Antibody changes against the GIY-YIG domain of UvrC

A phenylalanine sits on a strand, directly beside an aspartate, in the GIY-YIG domain of UvrABC system protein C from Deinococcus geothermalis. This domain is the target, and the binder is an antibody Fv. All structures and binding effects described here are predicted by computation, and none is measured in a laboratory.

Target sequence: ASPGVYIFRRGGTPIYIGKAVNLRSRVAQHFKAGGKSGKFTALADSLDFITTRNEVEALILEANLIKQHRPHYNV

Starting design: VH: QVQLVQSGAEVKKPGASVKVSCKASGYTFTSYRLNWMRQAPGQGLEWMGWIVPKFDVAKYADKFQGRVTFTLDTSISTAYMELSRLRSDDTAVYYCAREPLLPTRVVDYWGQGTLVTVSS VL: DVVMTQSPLSLPVTLGQPASISCRSSQSLVDSSGDTYLHWYLQKPGQSPQLLIYKVSNRFSGVPDRFSGSGSGTDFTLKISRVEAEDVGVYYCMQNLRAPITFGQGTKLEIK

Co-folded model of the target and the binder:
């Protein structure tokens, strides 16, 4: 497992930011899902990630990045 | 030292498929994005798509959607590009190229290229 | 798609003289953080492309300081202060801000 934060971007702009205990599993779920996930995975032109030591660090980092960037698909 | 070593030149007939390999060394394979480009003889460069080995997810340029597939064998740090239903205008040199993620995010190292010739 | 337009397409230069290559993009290449995703590559005869300049003006490792890049937004320039024989090849600008990644048509630099 690799806990961390992932960032879907369009034109350099974050459009969705999430956290996971397992980055690979969670990102794969988004590519398979419909609805909102189907929208931002189709629109994204890059996918970045930041690994963290544990879930708590991922949660904090995700919260800070969402607050900073206010991505369109994060409500 | 970062190296991307590609498989050798191929000659194919129209309608066939080709699979080009790209073996990476000198860096952590799963921490970088890998792009595939091609260059027709005497022409410019064209992006075919990328794969992110850490997640095993790919994005394909619209022009190639449905004909190209990117795959991986992470146990030997190798990526593959398969292009099907070949036509004569697919004759080109095919390249794999590495892209670090943030903060730099630029295609920095390229394979040596693989010539694929499609002729009847 | 972001269209990248280079000029000139052919650039004969006398050894030791300066050279300048222009690249224009159809859309701004600046991201939300202010970084600009315009890069320059040289493809020497018979070789794969090699990175020269990234993010407008940063020289990649091992690139001589006679190469410099400048520009902003949609308008960019690569300069070579004194052309050497080893600089022969095709120069490409490239953007990777938006997929698809797109390249200029190339500028063939030759010694006359």
């Amino acid at each position: 497992a690799s806990p961390g934060v992932y960032i879907f971007r369009r034109g350099g702009t974050p459009i969705y930011i999430g956290k996971a205990v397992n980055l690979r599993s969670r990102v794969a779920q988004h590519f398979k899902a419909g609805g909102k996930s189907g929208k931002f995975t189709a629109l994204a032109d890059s996918l970045d990630f930041i690994t963290t030591r544990n879930e708590v660090e991922a949660l904090i980092l995700e919260a800070n990045l969402i607050k900073q960037h206010r991505p369109h698909y994060n409500v | 030292q970062v190296q991307l070593v590609q498989s050798g030149a191929e000659v194919k007939k129209p309608g066939a498929s080709v699979k080009v390999s790209c073996k990476a060394s000198g860096y952590t394979f799963t921490s970088y994005r890998l792009n595939w480009m091609r260059q027709a003889p005497g022409q410019g460069l064209e992006w075919m798509g990328w794969i992110v080995p850490k997640f095993d997810v790919a994005k394909y340029a619209d022009k190639f959607q449905g004909r190209v597939t990117f795959t991986l064998d992470t146990s030997i740090s190798t990526a593959y590009m398969e292009l099907s239903r070949l036509r004569s205008d697919d004759t080109a040199v095919y390249y794999c190229a590495r892209e670090p993620l943030l903060p730099t995010r630029v295609v920095d190292y390229w394979g040596q290229g693989t010539l694929v010739t499609v002729s009847s | 798609d972001v269209v990248m337009t280079q000029s000139p397409l052919s650039l004969p230069v006398t050894l030791g003289q300066p050279a300048s290559i222009s690249c224009r993009s159809s859309q701004s290449l600046v991201d939300s953080s202010g970084d600009t995703y315009l890069h320059w590559y040289l493809q020497k005869p018979g070789q794969s492309p090699q990175l020269l300049i990234y993010k407008v003006s940063n020289r990649f490792s091992g690139v001589p300081d006679r190469f410099s890049g400048s520009g902003s937004g949609t308008d960019f320039t690569l300069k070579i202060s004194r052309v050497e024989a080893e600089d022969v090849g095709v120069y490409y600008c490239m953007q990777n801000l938006r997929a698809p990644i797109t390249f200029g048509q190339g500028t063939k630099l030759e010694i006359k």

Numbering runs sequentially along each chain, without an antibody numbering scheme. Each mutant is made from the template, meaning the best design so far, and is compared with it.

The first change is light-chain R98T, in CDR-L3. The starting design has no reliable placement on the target, so the arginine has no contacts to assign. The mutant is a poorer predicted binder and is set aside. It cannot be placed reliably either, which leaves the result unexplained.

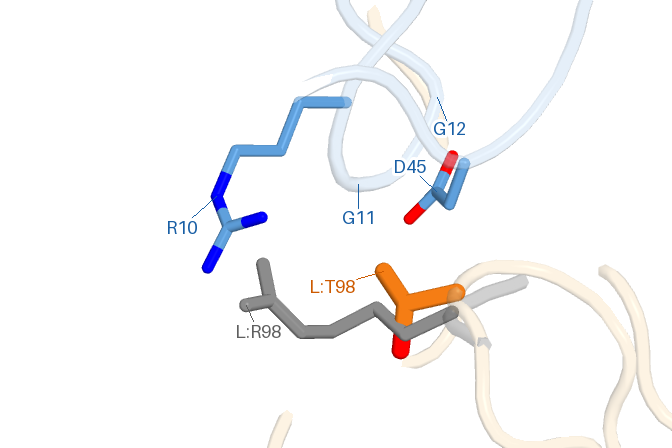
Light-chain R98T near target R10, G11, G12 and D45, with the old side chain gray, the new one orange and target residues blue. Dashes in these pictures mark polar contacts in a single prediction; the text counts only contacts that most of the models share.

Heavy-chain K54F replaces a CDR-H2 lysine whose contacts are likewise unknown. The change is predicted to strengthen binding, and this mutant becomes the template. A definite binding arrangement emerges, with the phenylalanine against target L23, R24 and F49 and its backbone hydrogen-bonded to R24. The flat ring probably helps seat the loop on this largely nonpolar patch between helix and strand.

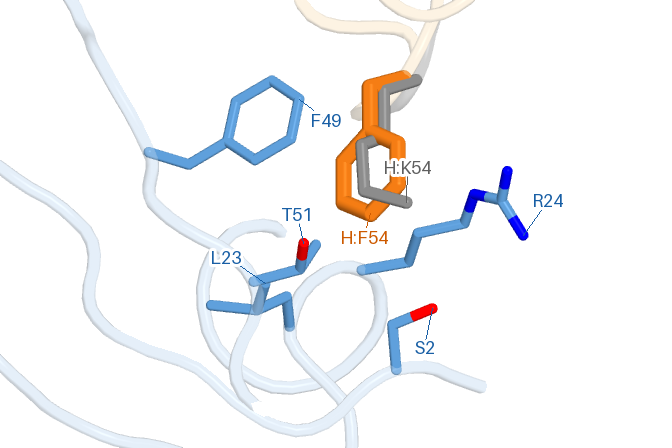
Heavy-chain K54F with target L23, R24 and F49.

Heavy-chain F54I exchanges that ring, which lies against target L23, R24 and F49, for a branched aliphatic side chain. The predicted effect is strongly negative, so phenylalanine stays. The antibody again lacks a dependable position, suggesting that hydrophobicity alone is insufficient and that the ring's shape or reach matters.

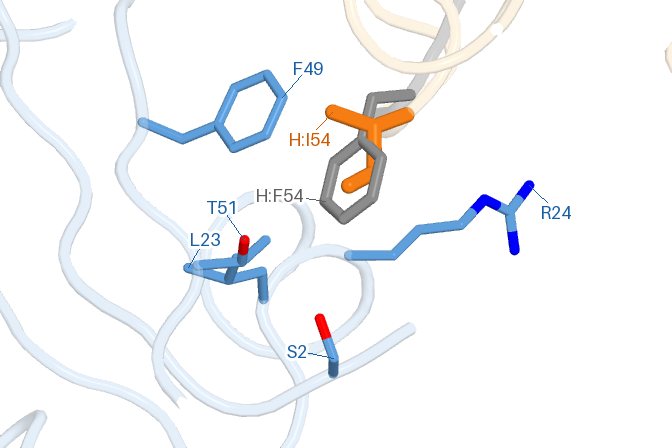
Heavy-chain F54I beside target L23, R24 and F49.

In CDR-H3, heavy-chain L102R replaces a leucine that rests on target D48. This mutant outperforms the template in silico and takes its place. The arginine touches target R9 as well as D48, and its backbone hydrogen-bonds to D48. Around target D45, heavy-chain R33 gains a bond to the backbone and light-chain R98 gains a salt bridge, while heavy-chain W50 and K59 lose some packing. The longer reach and new polar contacts may outweigh the cost of a positive charge near target R9.

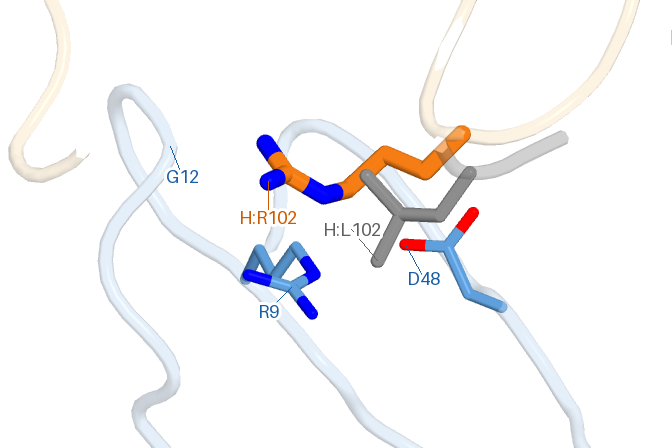
Heavy-chain L102R with target R9, G12 and D48.

Heavy-chain F54W, F55L and V57L come together in CDR-H2. In the template, position 54 touches target L23 and F49 and bonds to R24, position 55 touches L23, V27, L47 and F49, and position 57 touches F31. The mutant is a much poorer predicted binder, and none of the changes is kept. No trustworthy arrangement remains. Reshaping these neighbours may spoil their joint fit to the hydrophobic patch, but their separate effects cannot be read here.

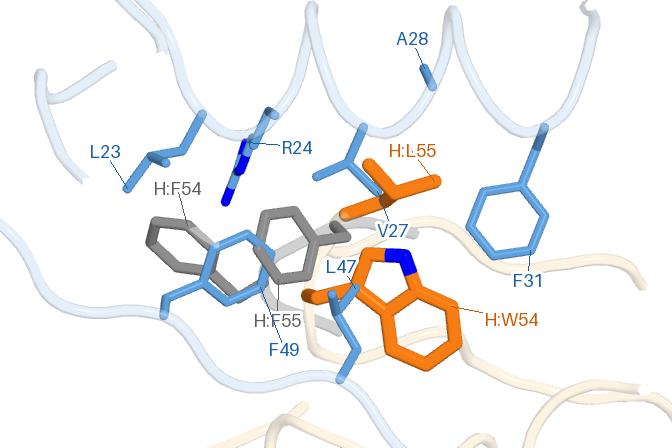
Heavy-chain F55L and F54W with target L23, R24, V27, F31, L47 and F49.

Another mutant combines heavy-chain F55M and L101N with light-chain L97P. Heavy-chain F55 covers target L23, V27, L47 and F49, heavy-chain L101 meets F49, and light-chain L97 meets G11. Together the changes are predicted to weaken binding greatly, and the template stands. Methionine keeps the same partners and proline adds a backbone hydrogen bond with G11, but asparagine leaves F49 and only grazes L47 and D48. The polar links to target D45 and D48 that arrived with heavy-chain R102 also disappear. These losses could explain the result, though no single change can be blamed.

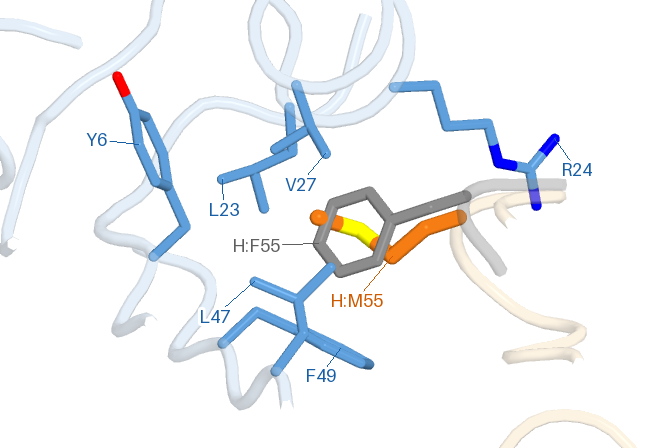
Heavy-chain F55M among target L23, V27, L47 and F49.

Heavy-chain W50N replaces a CDR-H2 tryptophan that leans on target D45 and hydrogen-bonds to its backbone. The mutant underperforms in silico and is dropped. Asparagine makes no lasting contact, heavy-chain R33 shifts from target D45 to L47 and D48, and heavy-chain K59 and R102 lose hydrogen bonds. Asparagine can also donate a hydrogen bond, but it is probably too short to do so here.

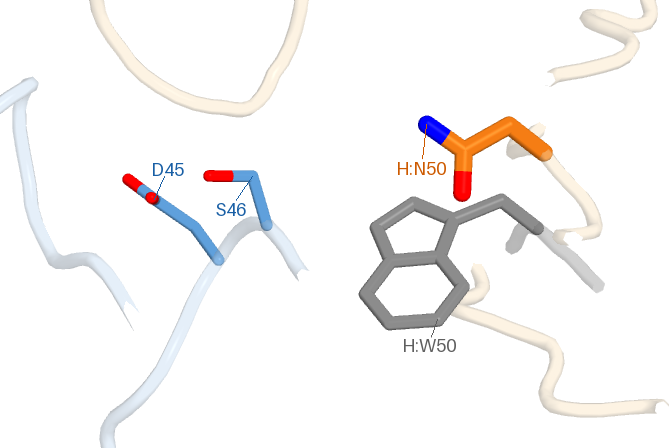
Heavy-chain W50N beside target D45 and S46.

Heavy-chain F55T puts a small polar residue where phenylalanine contacts target L23, V27, L47 and F49. The predicted effect is large and negative, and the change is not kept. The complex can no longer be modelled with confidence. Threonine likely leaves much of this nonpolar surface uncovered and offers a hydroxyl with no good partner.

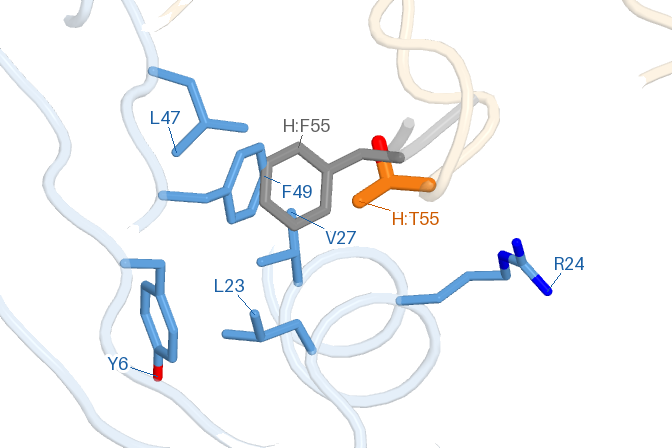
Heavy-chain F55T with target L23, V27, L47 and F49.

Heavy-chain R102F removes the charge from a residue that touches target R9 and D48 and bonds through its backbone to D48. Predicted binding is essentially unchanged, and the template keeps arginine. Phenylalanine preserves those contacts without the like-charge pairing, although heavy-chain R33 loses its bond to target D45. The earlier gain over leucine therefore seems to owe more to size than to charge.

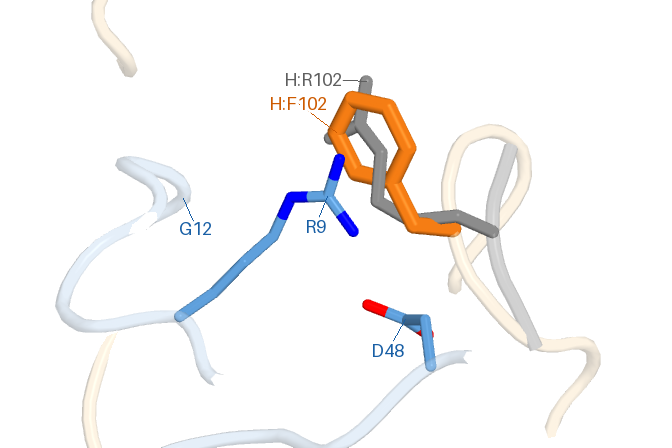
Heavy-chain R102F near target R9, G12 and D48.

Heavy-chain V57L, now on its own, lengthens the side chain that meets target F31. The change is predicted to weaken binding, so valine remains. Leucine still touches F31, but light-chain R98 loses its salt bridge to target D45, and heavy-chain R102 leaves R9 and trades its hydrogen bond to D48 for one to the F49 backbone. The extra bulk may nudge the whole antibody out of position.

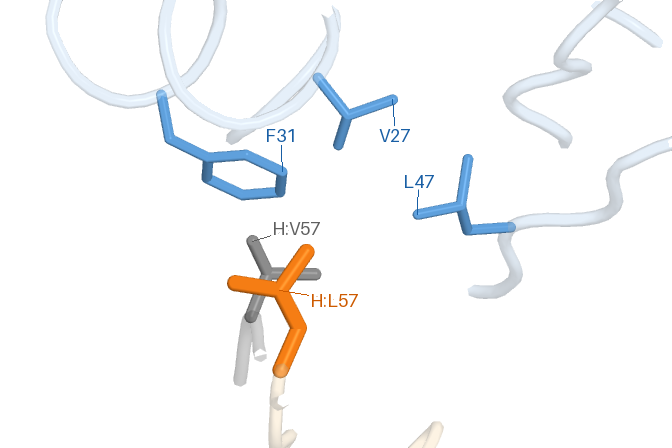
Heavy-chain V57L with target V27, F31 and L47.

Heavy-chain F55P substitutes proline for the ring lying across target L23, V27, L47 and F49. This mutant underperforms by a wide margin in silico and is discarded. As with threonine, no credible placement is found. Loss of the large nonpolar side chain is the likely common cause, and proline may also distort the loop.

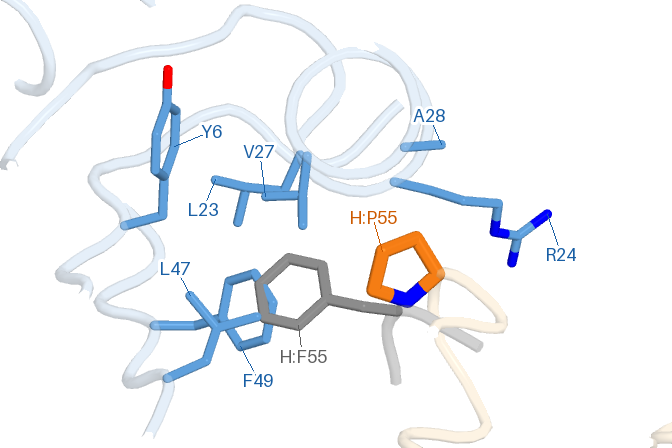
Heavy-chain F55P among target L23, V27, L47 and F49.

Light-chain A99I enlarges a CDR-L3 residue that touches target D45 and bonds to it through the antibody backbone. The mutant is a better predicted binder and becomes the template. Isoleucine keeps the same contacts, while light-chain R98 now presses against D45 and heavy-chain K59 bonds to the backbone of target T41. Heavy-chain R33 and R102 give up hydrogen bonds, and R102 no longer rests on target R9. A snugger fit around D45 is plausible, but these mixed shifts do not clearly explain the gain.

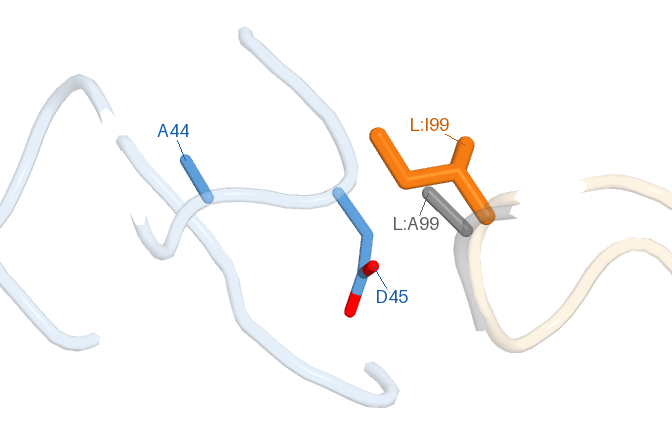
Light-chain A99I beside target A44 and D45.

Heavy-chain F54E places an acid where the ring meets target L23, R24 and F49. The predicted effect is negative, and the template is retained. Glutamate keeps the backbone bond to R24 and the contact with F49, but no longer lies against L23 or R24. No salt bridge with R24 appears, so the charge seems to offer little in return for the lost packing.

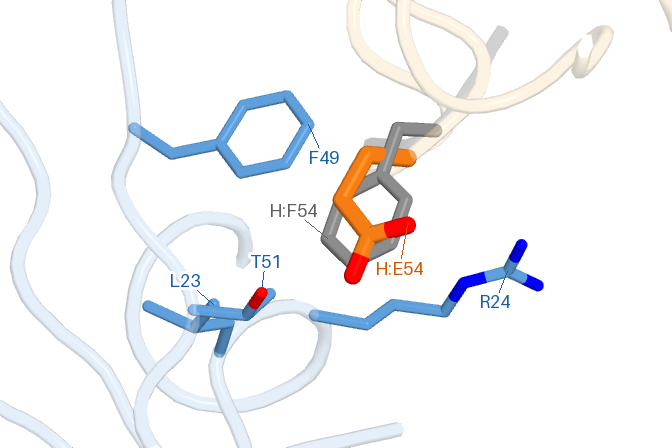
Heavy-chain F54E with target L23, R24, F49 and T51.

Heavy-chain F54K restores the starting lysine in place of the same ring on target L23, R24 and F49. It gives a poorer predicted binder and is not adopted. Lysine touches only F49, and the backbone bond to R24 is gone. Since both charges fall short, the patch appears to favor an aromatic face. The antibody does keep its placement with lysine this time, perhaps supported by the changes adopted since the start.

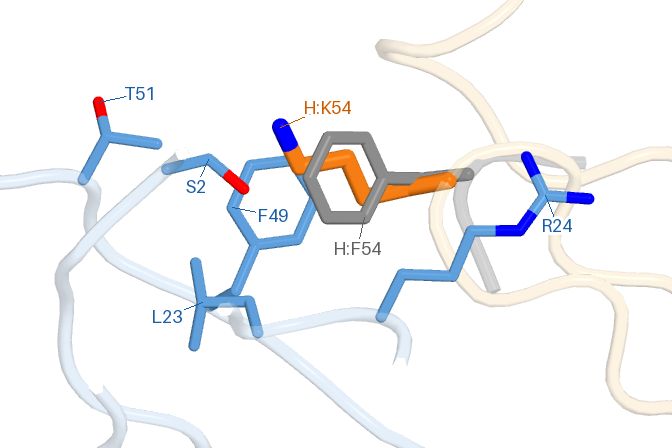
Heavy-chain F54K near target L23, R24 and F49.

Heavy-chain V52I, in CDR-H2, is combined with light-chain D31N and T36S, in CDR-L1. The valine and threonine have no consistent target contact, and the aspartate only brushes target G11 and G12. The combination is predicted to strengthen binding, and all three changes enter the template. Isoleucine reaches target L47, while the new light-chain residues engage no more than the old ones. Heavy-chain R33 regains its bond to the D45 backbone, and light-chain R98 leaves G11. Added cover of L47 is a plausible reason, but no mutant isolates it.

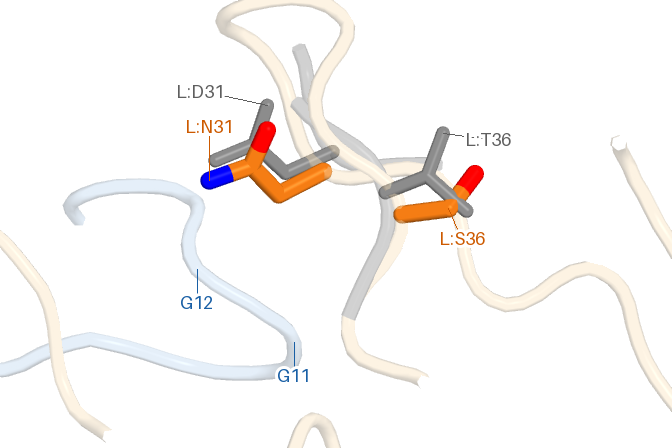
Light-chain D31N and T36S with target G11 and G12.

Light-chain I99A returns alanine to the position where isoleucine touches and hydrogen-bonds to target D45. The mutant underperforms in silico, so isoleucine stays. The backbone bond survives, but the packing against D45 is lost, as are the contacts of light-chain R98 with target R10 and heavy-chain F55 with target R24. This agrees with the earlier result and suggests that bulk here helps seat the loop.

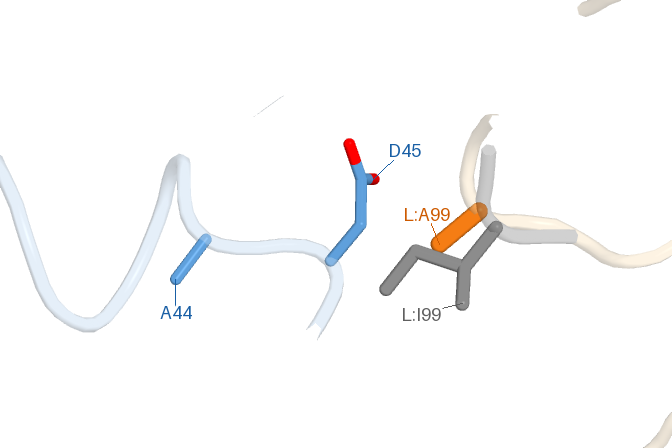
Light-chain I99A near target A44 and D45.

The best design overall carries heavy-chain V52I, K54F and L102R with light-chain D31N, T36S and A99I. It is a far better predicted binder than the starting design, and its interface is modelled with confidence.

Final design: VH: QVQLVQSGAEVKKPGASVKVSCKASGYTFTSYRLNWMRQAPGQGLEWMGWIIPFFDVAKYADKFQGRVTFTLDTSISTAYMELSRLRSDDTAVYYCAREPLRPTRVVDYWGQGTLVTVSS VL: DVVMTQSPLSLPVTLGQPASISCRSSQSLVNSSGDSYLHWYLQKPGQSPQLLIYKVSNRFSGVPDRFSGSGSGTDFTLKISRVEAEDVGVYYCMQNLRIPITFGQGTKLEIK

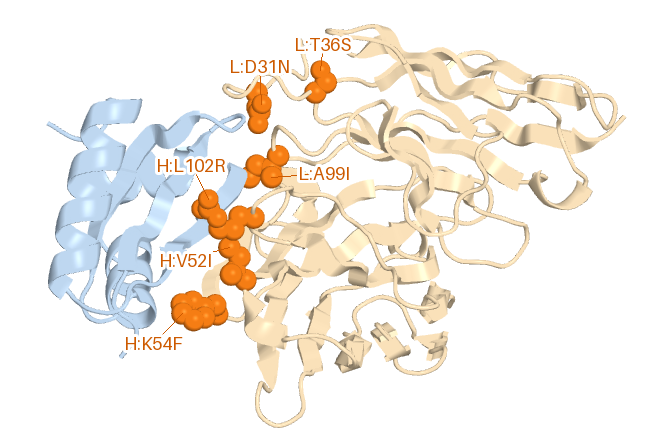
The whole final complex, with the target pale blue, the binder pale orange and side chains that differ from the start as orange spheres.

The predictions favor, above all, a closely fitted hydrophobic CDR-H2 over target L23, V27, F31, L47 and F49. That means phenylalanine at heavy-chain 54 and 55 and valine rather than leucine at 57. Isoleucine at heavy-chain 52 adds contact with L47, though its own contribution is untested, and heavy-chain L101 meets F49 from CDR-H3.

Around target D45, the predictions favor hydrogen bonds backed by bulk. Heavy-chain R33 and W50 bond to its backbone, light-chain R98 pairs with its charge, and light-chain I99 rests against it. Nearby, heavy-chain K59 bonds to the backbone of target T41, A42 and A44. Beside target D48, heavy-chain 102 suits a large side chain: arginine forms a salt bridge in the final model, but phenylalanine does about as well where the two are compared.

The changes to avoid, by these predictions, are isoleucine, glutamate or lysine at heavy-chain 54, threonine or proline at heavy-chain 55, and shorter side chains at heavy-chain 50 or light-chain 98 and 99. The largest predicted losses all occur in mutants that replace heavy-chain F54 or F55.